Designing a minibinder for a DinB family protein

How does a small protein hold on to a surface that is partly oily and partly polar? This site, formed by helices and loops of a DinB family protein from Gemmatimonadota, mixes aromatic rings and leucines with histidines and charged groups. A binder must cover nonpolar surface while replacing the hydrogen bonds that buried polar groups would otherwise make with water.

Target sequence: MTDRTLSLLLGTIQPLRGRAWHGGVTPVGALRGVTAKQAAWAPAPKRSSIWGLTLHVAYWKYTVRRHLEGGEGPRFPRSPANFPRVPRPATEAAWREDCRLAAEEHRKFVEAVKRFDPKRLNRRPPTGKKWTYGEMILGVLAHDAYHTGQIQLLKRLWRARQRI

Starting binder, 65 residues: GLSLAEYDALMHELMMKAISEVAKKKGMTSVEALQHLAGFVVELVEKGLELTPEQVEKFKARFDN

Folding the sequences together gives this model.
Amino acid sequence: MTDRTLSLLLGTIQPLRGRAWHGGVTPVGALRGVTAKQAAWAPAPKRSSIWGLTLHVAYWKYTVRRHLEGGEGPRFPRSPANFPRVPRPATEAAWREDCRLAAEEHRKFVEAVKRFDPKRLNRRPPTGKKWTYGEMILGVLAHDAYHTGQIQLLKRLWRARQRI
Amino acid sequence: GLSLAEYDALMHELMMKAISEVAKKKGMTSVEALQHLAGFVVELVEKGLELTPEQVEKFKARFDN
Repeated sequence: MTDRTLSLLLGTIQPLRGRAWHGGVTPVGALRGVTAKQAAWAPAPKRSSIWGLTLHVAYWKYTVRRHLEGGEGPRFPRSPANFPRVPRPATEAAWREDCRLAAEEHRKFVEAVKRFDPKRLNRRPPTGKKWTYGEMILGVLAHDAYHTGQIQLLKRLWRARQRI
Repeated sequence: GLSLAEYDALMHELMMKAISEVAKKKGMTSVEALQHLAGFVVELVEKGLELTPEQVEKFKARFDN
């Protein structure tokens, strides 16, 4: 991996004046104006809510960051792994706390990438057997994109339900 | 049907594969390939995963030269 590759990764994962690398919103940016009631709503059983996706996106950034940082440090503060449960009751305070968690995990992820040795990007973590470090970082970008799409769709579905 | 974890893993693998194939075909880095796919990714993000026949052809064209 070259300095150019790491520089492109950093420019791609960081918001550029509120815009993501794909020209639309970031996952955290998509949460602007979303209430706890809206965030907790799922369109059907076994479907994710905006809140569930917010926690899931944060968890993925935590997981990749943990690999970049050698597997040490505090565990993710929500459970279960991968798809943490949405709090009940769905209060505005709980929602704002989880939005802050998602923003914090994004910042921690960006800092971990900034500190990461670019010569190691083609290596695999000892426990991460499928993906190199570079592929894990790239995977966060792709993961953000398609889950932001789901969040935007859920916002549209919520608005449609409000007319009824 | 697929669980949320199975669906998420499948979608992730499909996106990573698409990025790799574009990178190889166009002789660019994976990051550059992801940026090359930006218009398609925005379309997926805004419209979800259901595509018309026209969108399918547009999607295929973004992986071909």

All structures and binding outcomes here are computed from models of the complex, not measured. Every mutation is in the binder, and each mutant is made from and compared with the best design so far, called the current lead. The first lead is the starting binder, which has no reliably modelled position on the target.

1. Does alanine in place of Met11, with leucine in place of Gln35, enhance predicted binding? Result: No, it reduces it. The mutations shorten a nonpolar side chain in the first helix and remove an amide from the second. Neither design docks convincingly, so contacts cannot explain the decline.

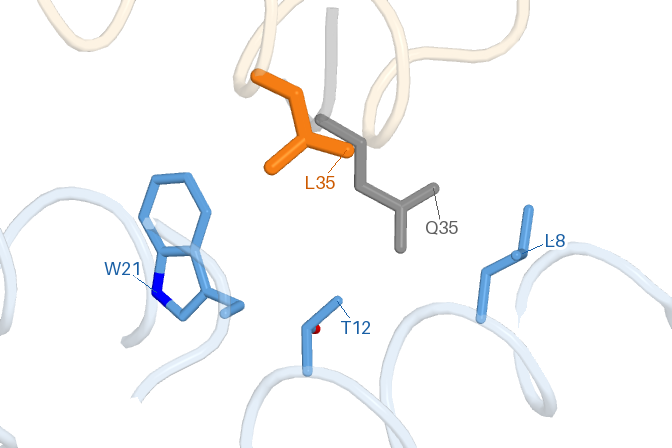
Leucine in place of Gln35 with target Leu8, Thr12 and Trp21; in the close-ups, old side chains are gray, new ones orange and target residues blue. Only one of the repeated predictions is pictured each time, with dashes for its possible hydrogen bonds; a bond that most other predictions lack is treated as absent in the text.

2. Do serine in place of Ala5 and glutamine in place of Met16 give better predicted affinity? Result: No, poorer affinity. Both make the first helix more polar, and serine generally supports a helix less well than alanine. With the placement still uncertain, neither can be tied to a lost contact.

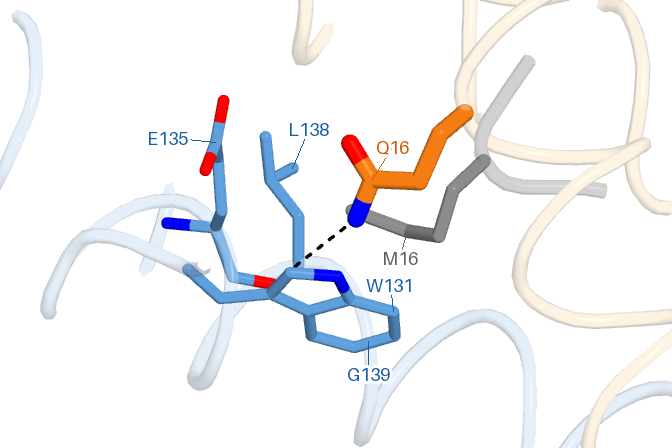
Glutamine in place of Met16, with target Trp131, Glu135 and Leu138.

3. Is a colleague right to expect poorer binding with alanine in place of His12 and phenylalanine in place of Leu34? Result: Yes, the prediction agrees. The first helix loses a polar ring and the second gains a bulky nonpolar one, but there is no dependable complex in which to judge either.

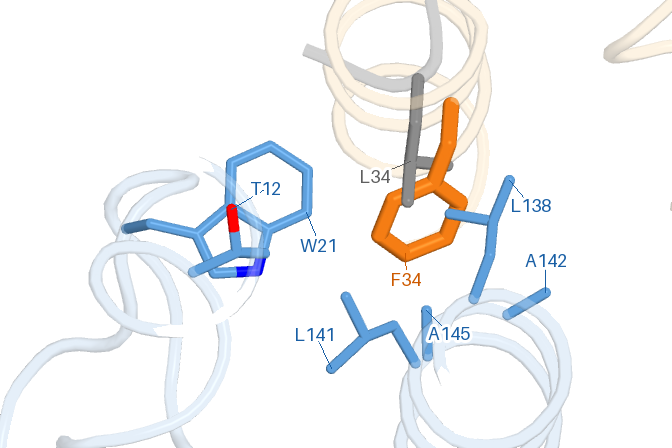
Phenylalanine in place of Leu34, with target Trp21, Leu138 and Leu141.

4. Would tyrosine in place of Glu32 disrupt binding? Result: Yes, predicted binding suffers. The second helix trades a negative charge for an aromatic ring. The charge may be useful, although the unresolved docking reveals no partner for it.

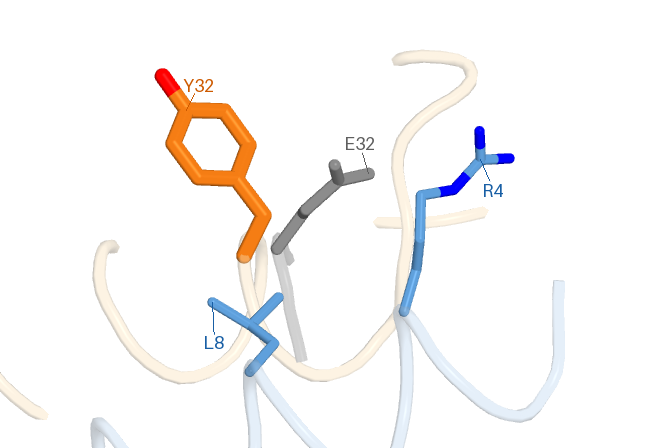
Tyrosine in place of Glu32, with target Arg4 and Leu8.

5. Good or bad for binding: arginine in place of Glu46? Result: Bad, the model predicts. This reverses a charge near the end of the second helix. The binder still finds no settled position, leaving the cause open.

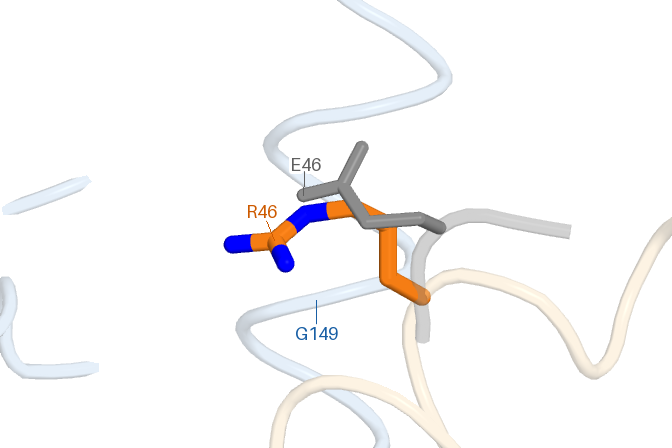
Arginine in place of Glu46 with target Gly149, the old binder laid onto the new pose.

6. With histidine in place of Asp8 and leucine in place of Glu46, would the binder lose grip? Result: Yes, its grip is predicted to loosen. Each of the first two helices loses a carboxylate, and no trustworthy contacts show which matters more. The starting binder remains the current lead.

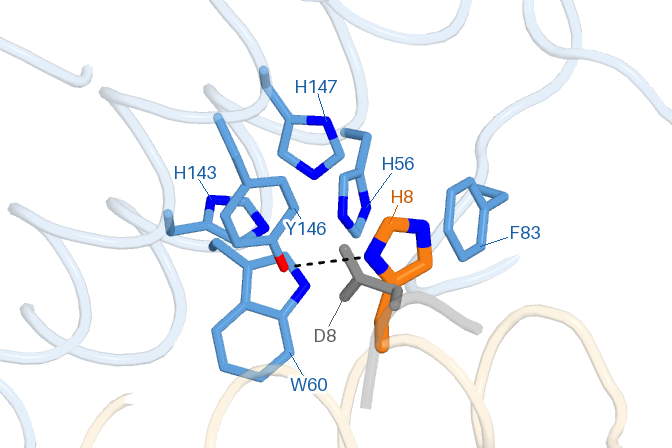
Histidine in place of Asp8, with target His56, His143 and His147.

7. Does lysine in place of Ala38 enhance binding? Result: Yes, predicted binding improves greatly. The binder now docks in a well-defined way, with Lys38 in its second helix lying against the target's loop residues Trp21 and His22. Lysine's long hydrocarbon stem can cover ring surfaces beyond alanine's reach while its charged tip stays wet, which plausibly explains the gain. This mutant becomes the current lead.

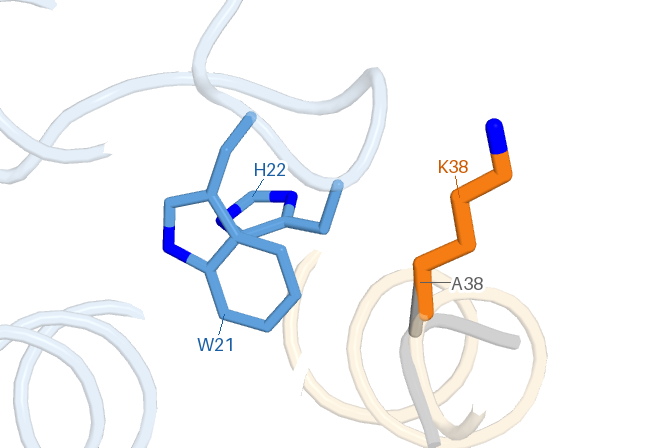
Lysine in place of Ala38, with target Trp21 and His22.

8. Do asparagine in place of Leu34 and proline in place of Glu46 give better predicted affinity? Result: No, far poorer affinity, and the defined pose is lost. In the current lead, Leu34 nestles against the target's Trp21, Leu138 and Leu141, while Glu46 only grazes its Gly24 and Val25. Asparagine is a poor match for an oily patch, and proline lacks the backbone NH that helices use for hydrogen bonding. Either could be responsible.

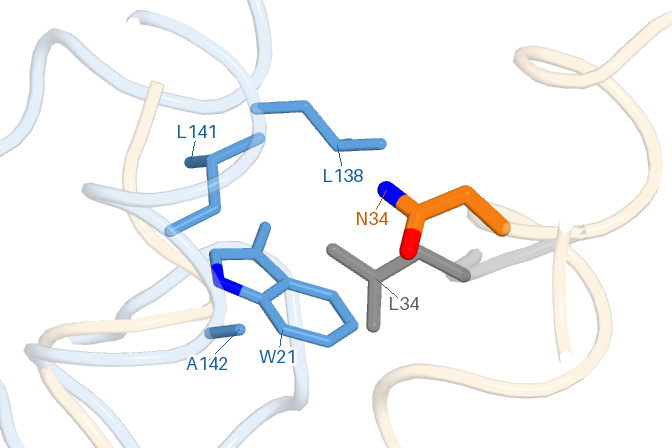
Asparagine in place of Leu34, laid onto the earlier pose, with target Trp21, Leu138 and Leu141.

9. Is a colleague right to expect poorer binding with tryptophan in place of Leu4? Result: Yes, the prediction is much poorer. Leu4, early in the first helix, rests on the target's Phe83, and tryptophan also reaches its Ser48, Leu53, His56 and His147. Elsewhere, however, binder Gly48 loses its backbone hydrogen bond to target Arg156, and binder Leu51 leaves target Tyr146. The large ring may win local contact by shifting the rest of the binder.

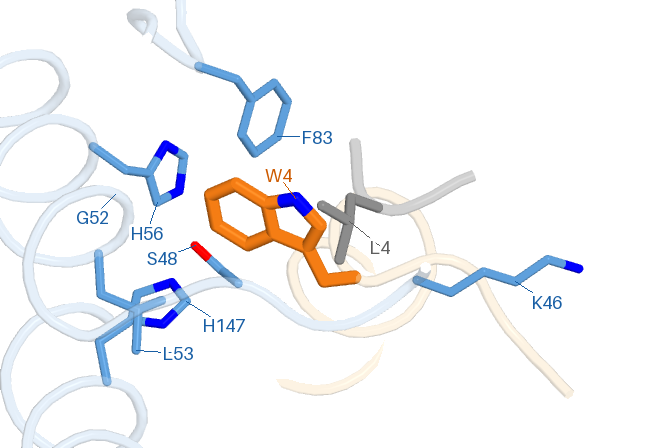
Tryptophan in place of Leu4, with target Ser48, Leu53, His56, Phe83 and His147.

10. Would tyrosine in place of both Lys47 and Gly48 disrupt binding? Result: Yes, severely, according to the model, which no longer places the binder reliably. These residues end the second helix and begin a loop, and in the current lead both make backbone hydrogen bonds to target Arg156. Glycine permits turns that other residues resist, so the bulky pair may distort this geometry.

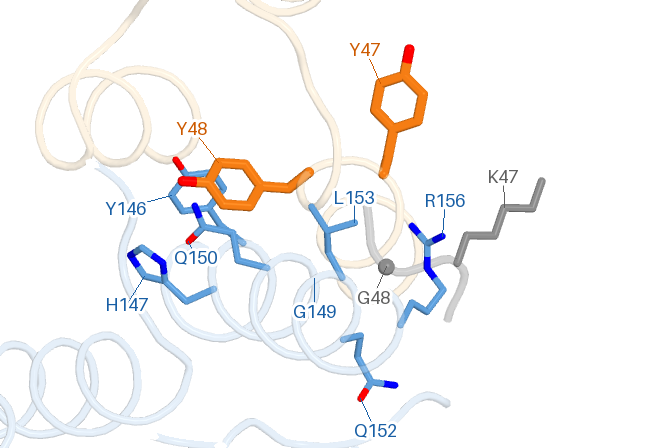
Tyrosines in place of Lys47 and Gly48, laid onto the earlier pose, with target Gln152, Leu153 and Arg156.

11. Good or bad for binding: glutamate in place of Asp8, with arginine in place of Glu46? Result: Very bad in the prediction, with no stable docking. In the current lead, Asp8 hydrogen bonds to the target's His56 and His147 and touches its Phe83. Glutamate keeps the charge but may be too long for that arrangement. Arginine at 46 was already unfavorable alone, so the blame cannot be fixed on position 8.

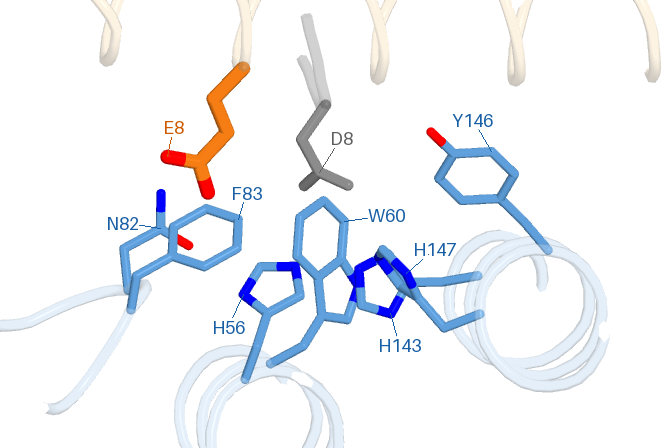
Glutamate in place of Asp8, laid onto the earlier pose, with target His56, Phe83 and His147.

12. With methionine in place of His12 and aspartate in place of Gly48, would the binder lose grip? Result: Yes, its predicted grip loosens sharply and its position becomes uncertain. His12 had lain against the target's Trp60 and Gly139, and Gly48 had offered its backbone to target Arg156. Losing a flat ring or stiffening the loop could each do harm, and a negative charge near that arginine does not rescue the pair.

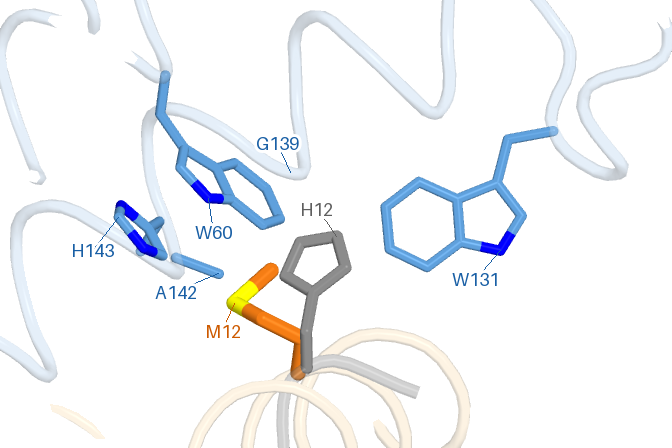
Methionine in place of His12, with target Trp60, Trp131 and Gly139.

13. Does histidine in place of Glu46 enhance binding? Result: No, predicted binding falls steeply. Glutamate brushes the target's Gly24 and Val25, and histidine just as lightly meets its Gly24 and Arg156. The salt bridge from binder Glu13 to target Lys130 disappears, as does the contact of binder Leu51 with target Tyr146. Such faint local contacts explain little. Every replacement tried at 46 removes a negative charge, which may be useful near Arg156.

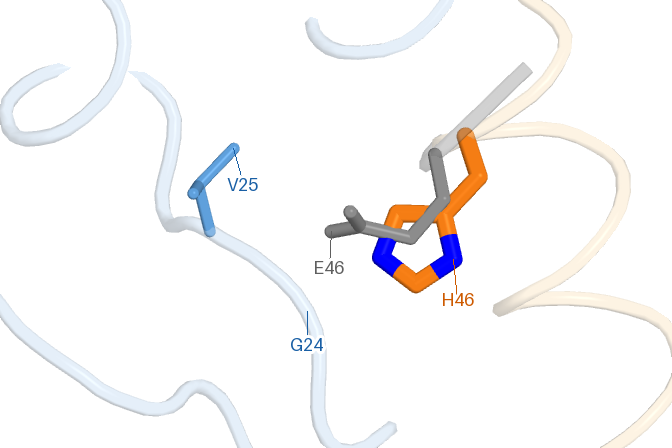
Histidine in place of Glu46, with target Gly24 and Val25.

14. Do isoleucine in place of Leu4 and glutamate in place of Ala5 give better predicted affinity? Result: Yes, better affinity. Ile4 keeps the contact with target Phe83 and adds the target's Ser48, Leu53 and His56, while Glu5 lies against Phe83, which alanine scarcely reached. Binder Met15 gains target Tyr146 and binder Glu50 gains target Leu153, although some contacts go, including the Glu13 salt bridge. Isoleucine may fill this corner without tryptophan's bulk, but the credit belongs to the pair. Both mutations enter the current lead.

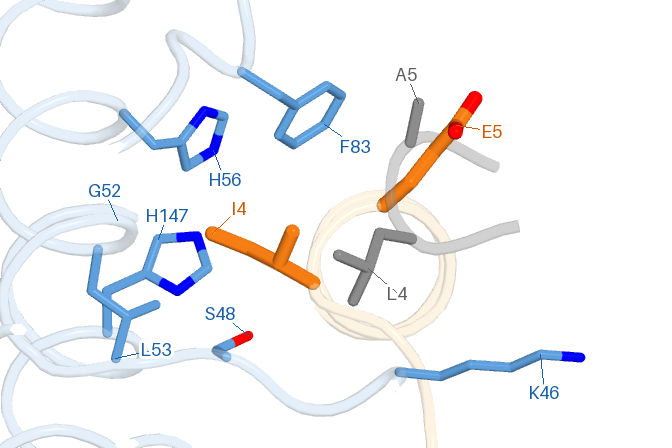
Isoleucine in place of Leu4 and glutamate in place of Ala5, with target Ser48, Leu53, His56 and Phe83.

15. Is a colleague right to expect poorer binding with leucine in place of Val42 and arginine in place of Leu44? Result: Yes, much poorer binding is predicted. In the second helix, Leu42 meets the target's His22 and Gly23 just as valine did, while Arg44 keeps a slight touch on its Gly149 but loses Tyr146. Binder Ile4 slips from target Leu53 and His56 toward target Arg47, and binder Tyr7 leaves target Gln150. The larger side chains may shift the whole binder, at a cost that the returning Glu13 salt bridge does not offset.

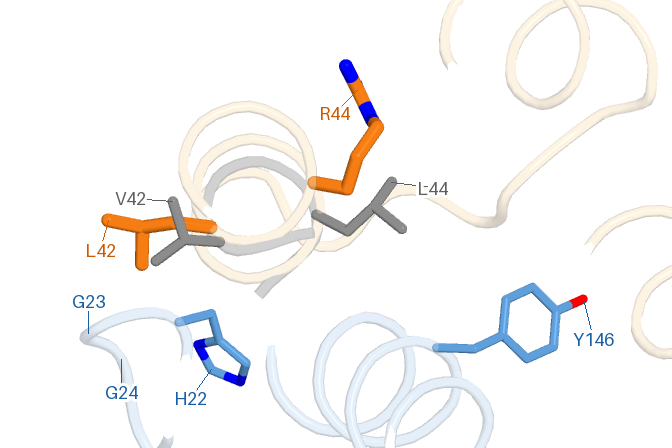
Leucine in place of Val42 and arginine in place of Leu44, with target His22, Gly23 and Tyr146.

16. Would glutamine in place of Ser30, with isoleucine in place of Val56, disrupt binding? Result: No, it enhances predicted binding. Ser30, early in the second helix, hardly reaches target Leu138, whereas the longer glutamine hydrogen bonds to target Glu135. Position 56, in the third helix, makes no lasting target contact either way. Binder Val41 gains target Ala145, while binder Asp8 loses a hydrogen bond to target Tyr146 and binder Glu50 leaves target Leu153. The glutamine bond is a likely contributor, but Ile56 could help through the binder's own fold. The current lead takes both mutations.

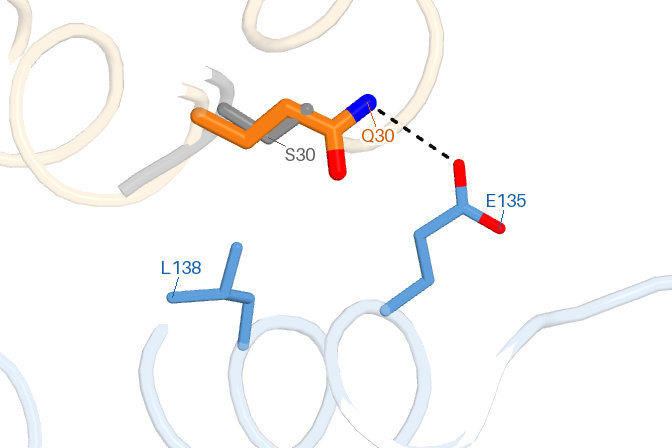
Glutamine in place of Ser30, with target Glu135 and Leu138.

17. Good or bad for binding: glutamate in place of Gly48, with serine in place of Leu49? Result: Very bad by prediction, and the docking loses definition. In the current lead's loop, Gly48 bonds through its backbone to target Arg156, while Leu49 skims the target's Gly149 and Gln150. Every mutant replacing Gly48 loses the pose, suggesting that the turn needs glycine, though each carries another mutation too.

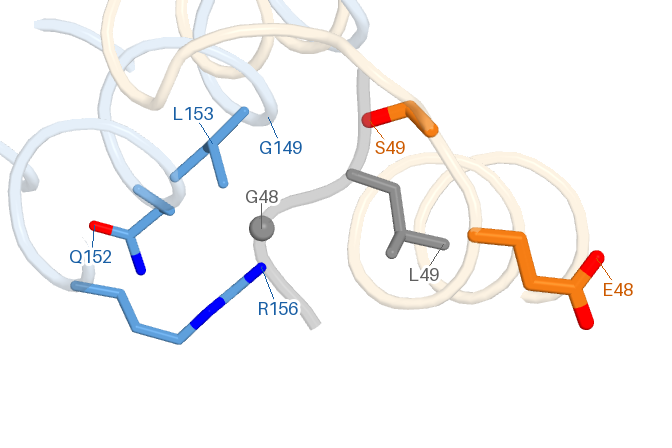
Glutamate in place of Gly48 and serine in place of Leu49, laid onto the earlier pose, with target Gly149, Leu153 and Arg156.

18. With glutamate in place of Lys47, would the binder lose grip? Result: Yes, the modelled grip loosens. The backbone hydrogen bond to target Arg156 survives the charge reversal, so it does not explain the decline. Farther away, binder Ile4 trades the target's Leu53 and His56 for its Lys46 and Arg47, binder Tyr7 leaves target Gln150, and binder His12 regains target Gly139. This resembles mutant 15 and suggests a less favorable seating of the first helix.

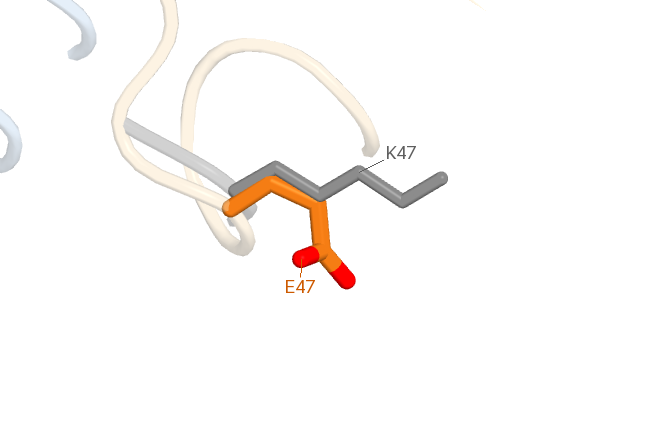
Glutamate in place of Lys47, with no target residue close enough to be drawn.

The best design overall is mutant 16, which carries Ile4, Glu5, Gln30, Lys38 and Ile56. It has a confidently modelled interface and is predicted to bind far better than the starting binder.

Final sequence: GLSIEEYDALMHELMMKAISEVAKKKGMTQVEALQHLKGFVVELVEKGLELTPEQIEKFKARFDN

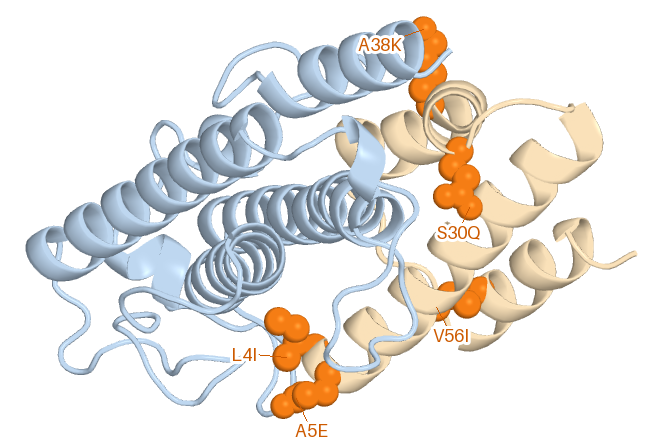
The final complex, with the target pale blue, the binder pale orange and side chains that differ from the start as orange spheres.

What does this target want from a binder? The predictions most clearly favor a long side chain at binder position 38, here lysine, against the target's Trp21 and His22. Nonpolar Leu34, Val41, Val42 and Val45 extend that packing along the second helix, and Val31 meets the target's Leu8, Leu9 and Leu138. In the first helix, the models favor a medium-sized nonpolar residue at 4, paired with Glu5, around target Phe83. Binder Met11 and Met15 cover target Tyr146, and binder His12 lies against the target's Trp60 and Trp131.

The favored polar groups have suitable reach. Binder Asp8 hydrogen bonds to the target's His56, His143 and His147, binder Gln30 to target Glu135, and binder Gln35 to target Thr12. Binder Glu32 and Glu50 form salt bridges with target Arg4 and Arg47, respectively, and the backbone at binder Lys47 and Gly48 holds target Arg156. Many of these roles rest on modelled contacts or paired mutations rather than on isolated changes.

The predictions argue against tryptophan at 4, glutamate at 47 and replacing Glu32 or Glu46, and less directly against a polar residue at 34 or losing Gly48. Above all, they disfavor gaining contacts in one spot at the cost of unseating the rest of the interface.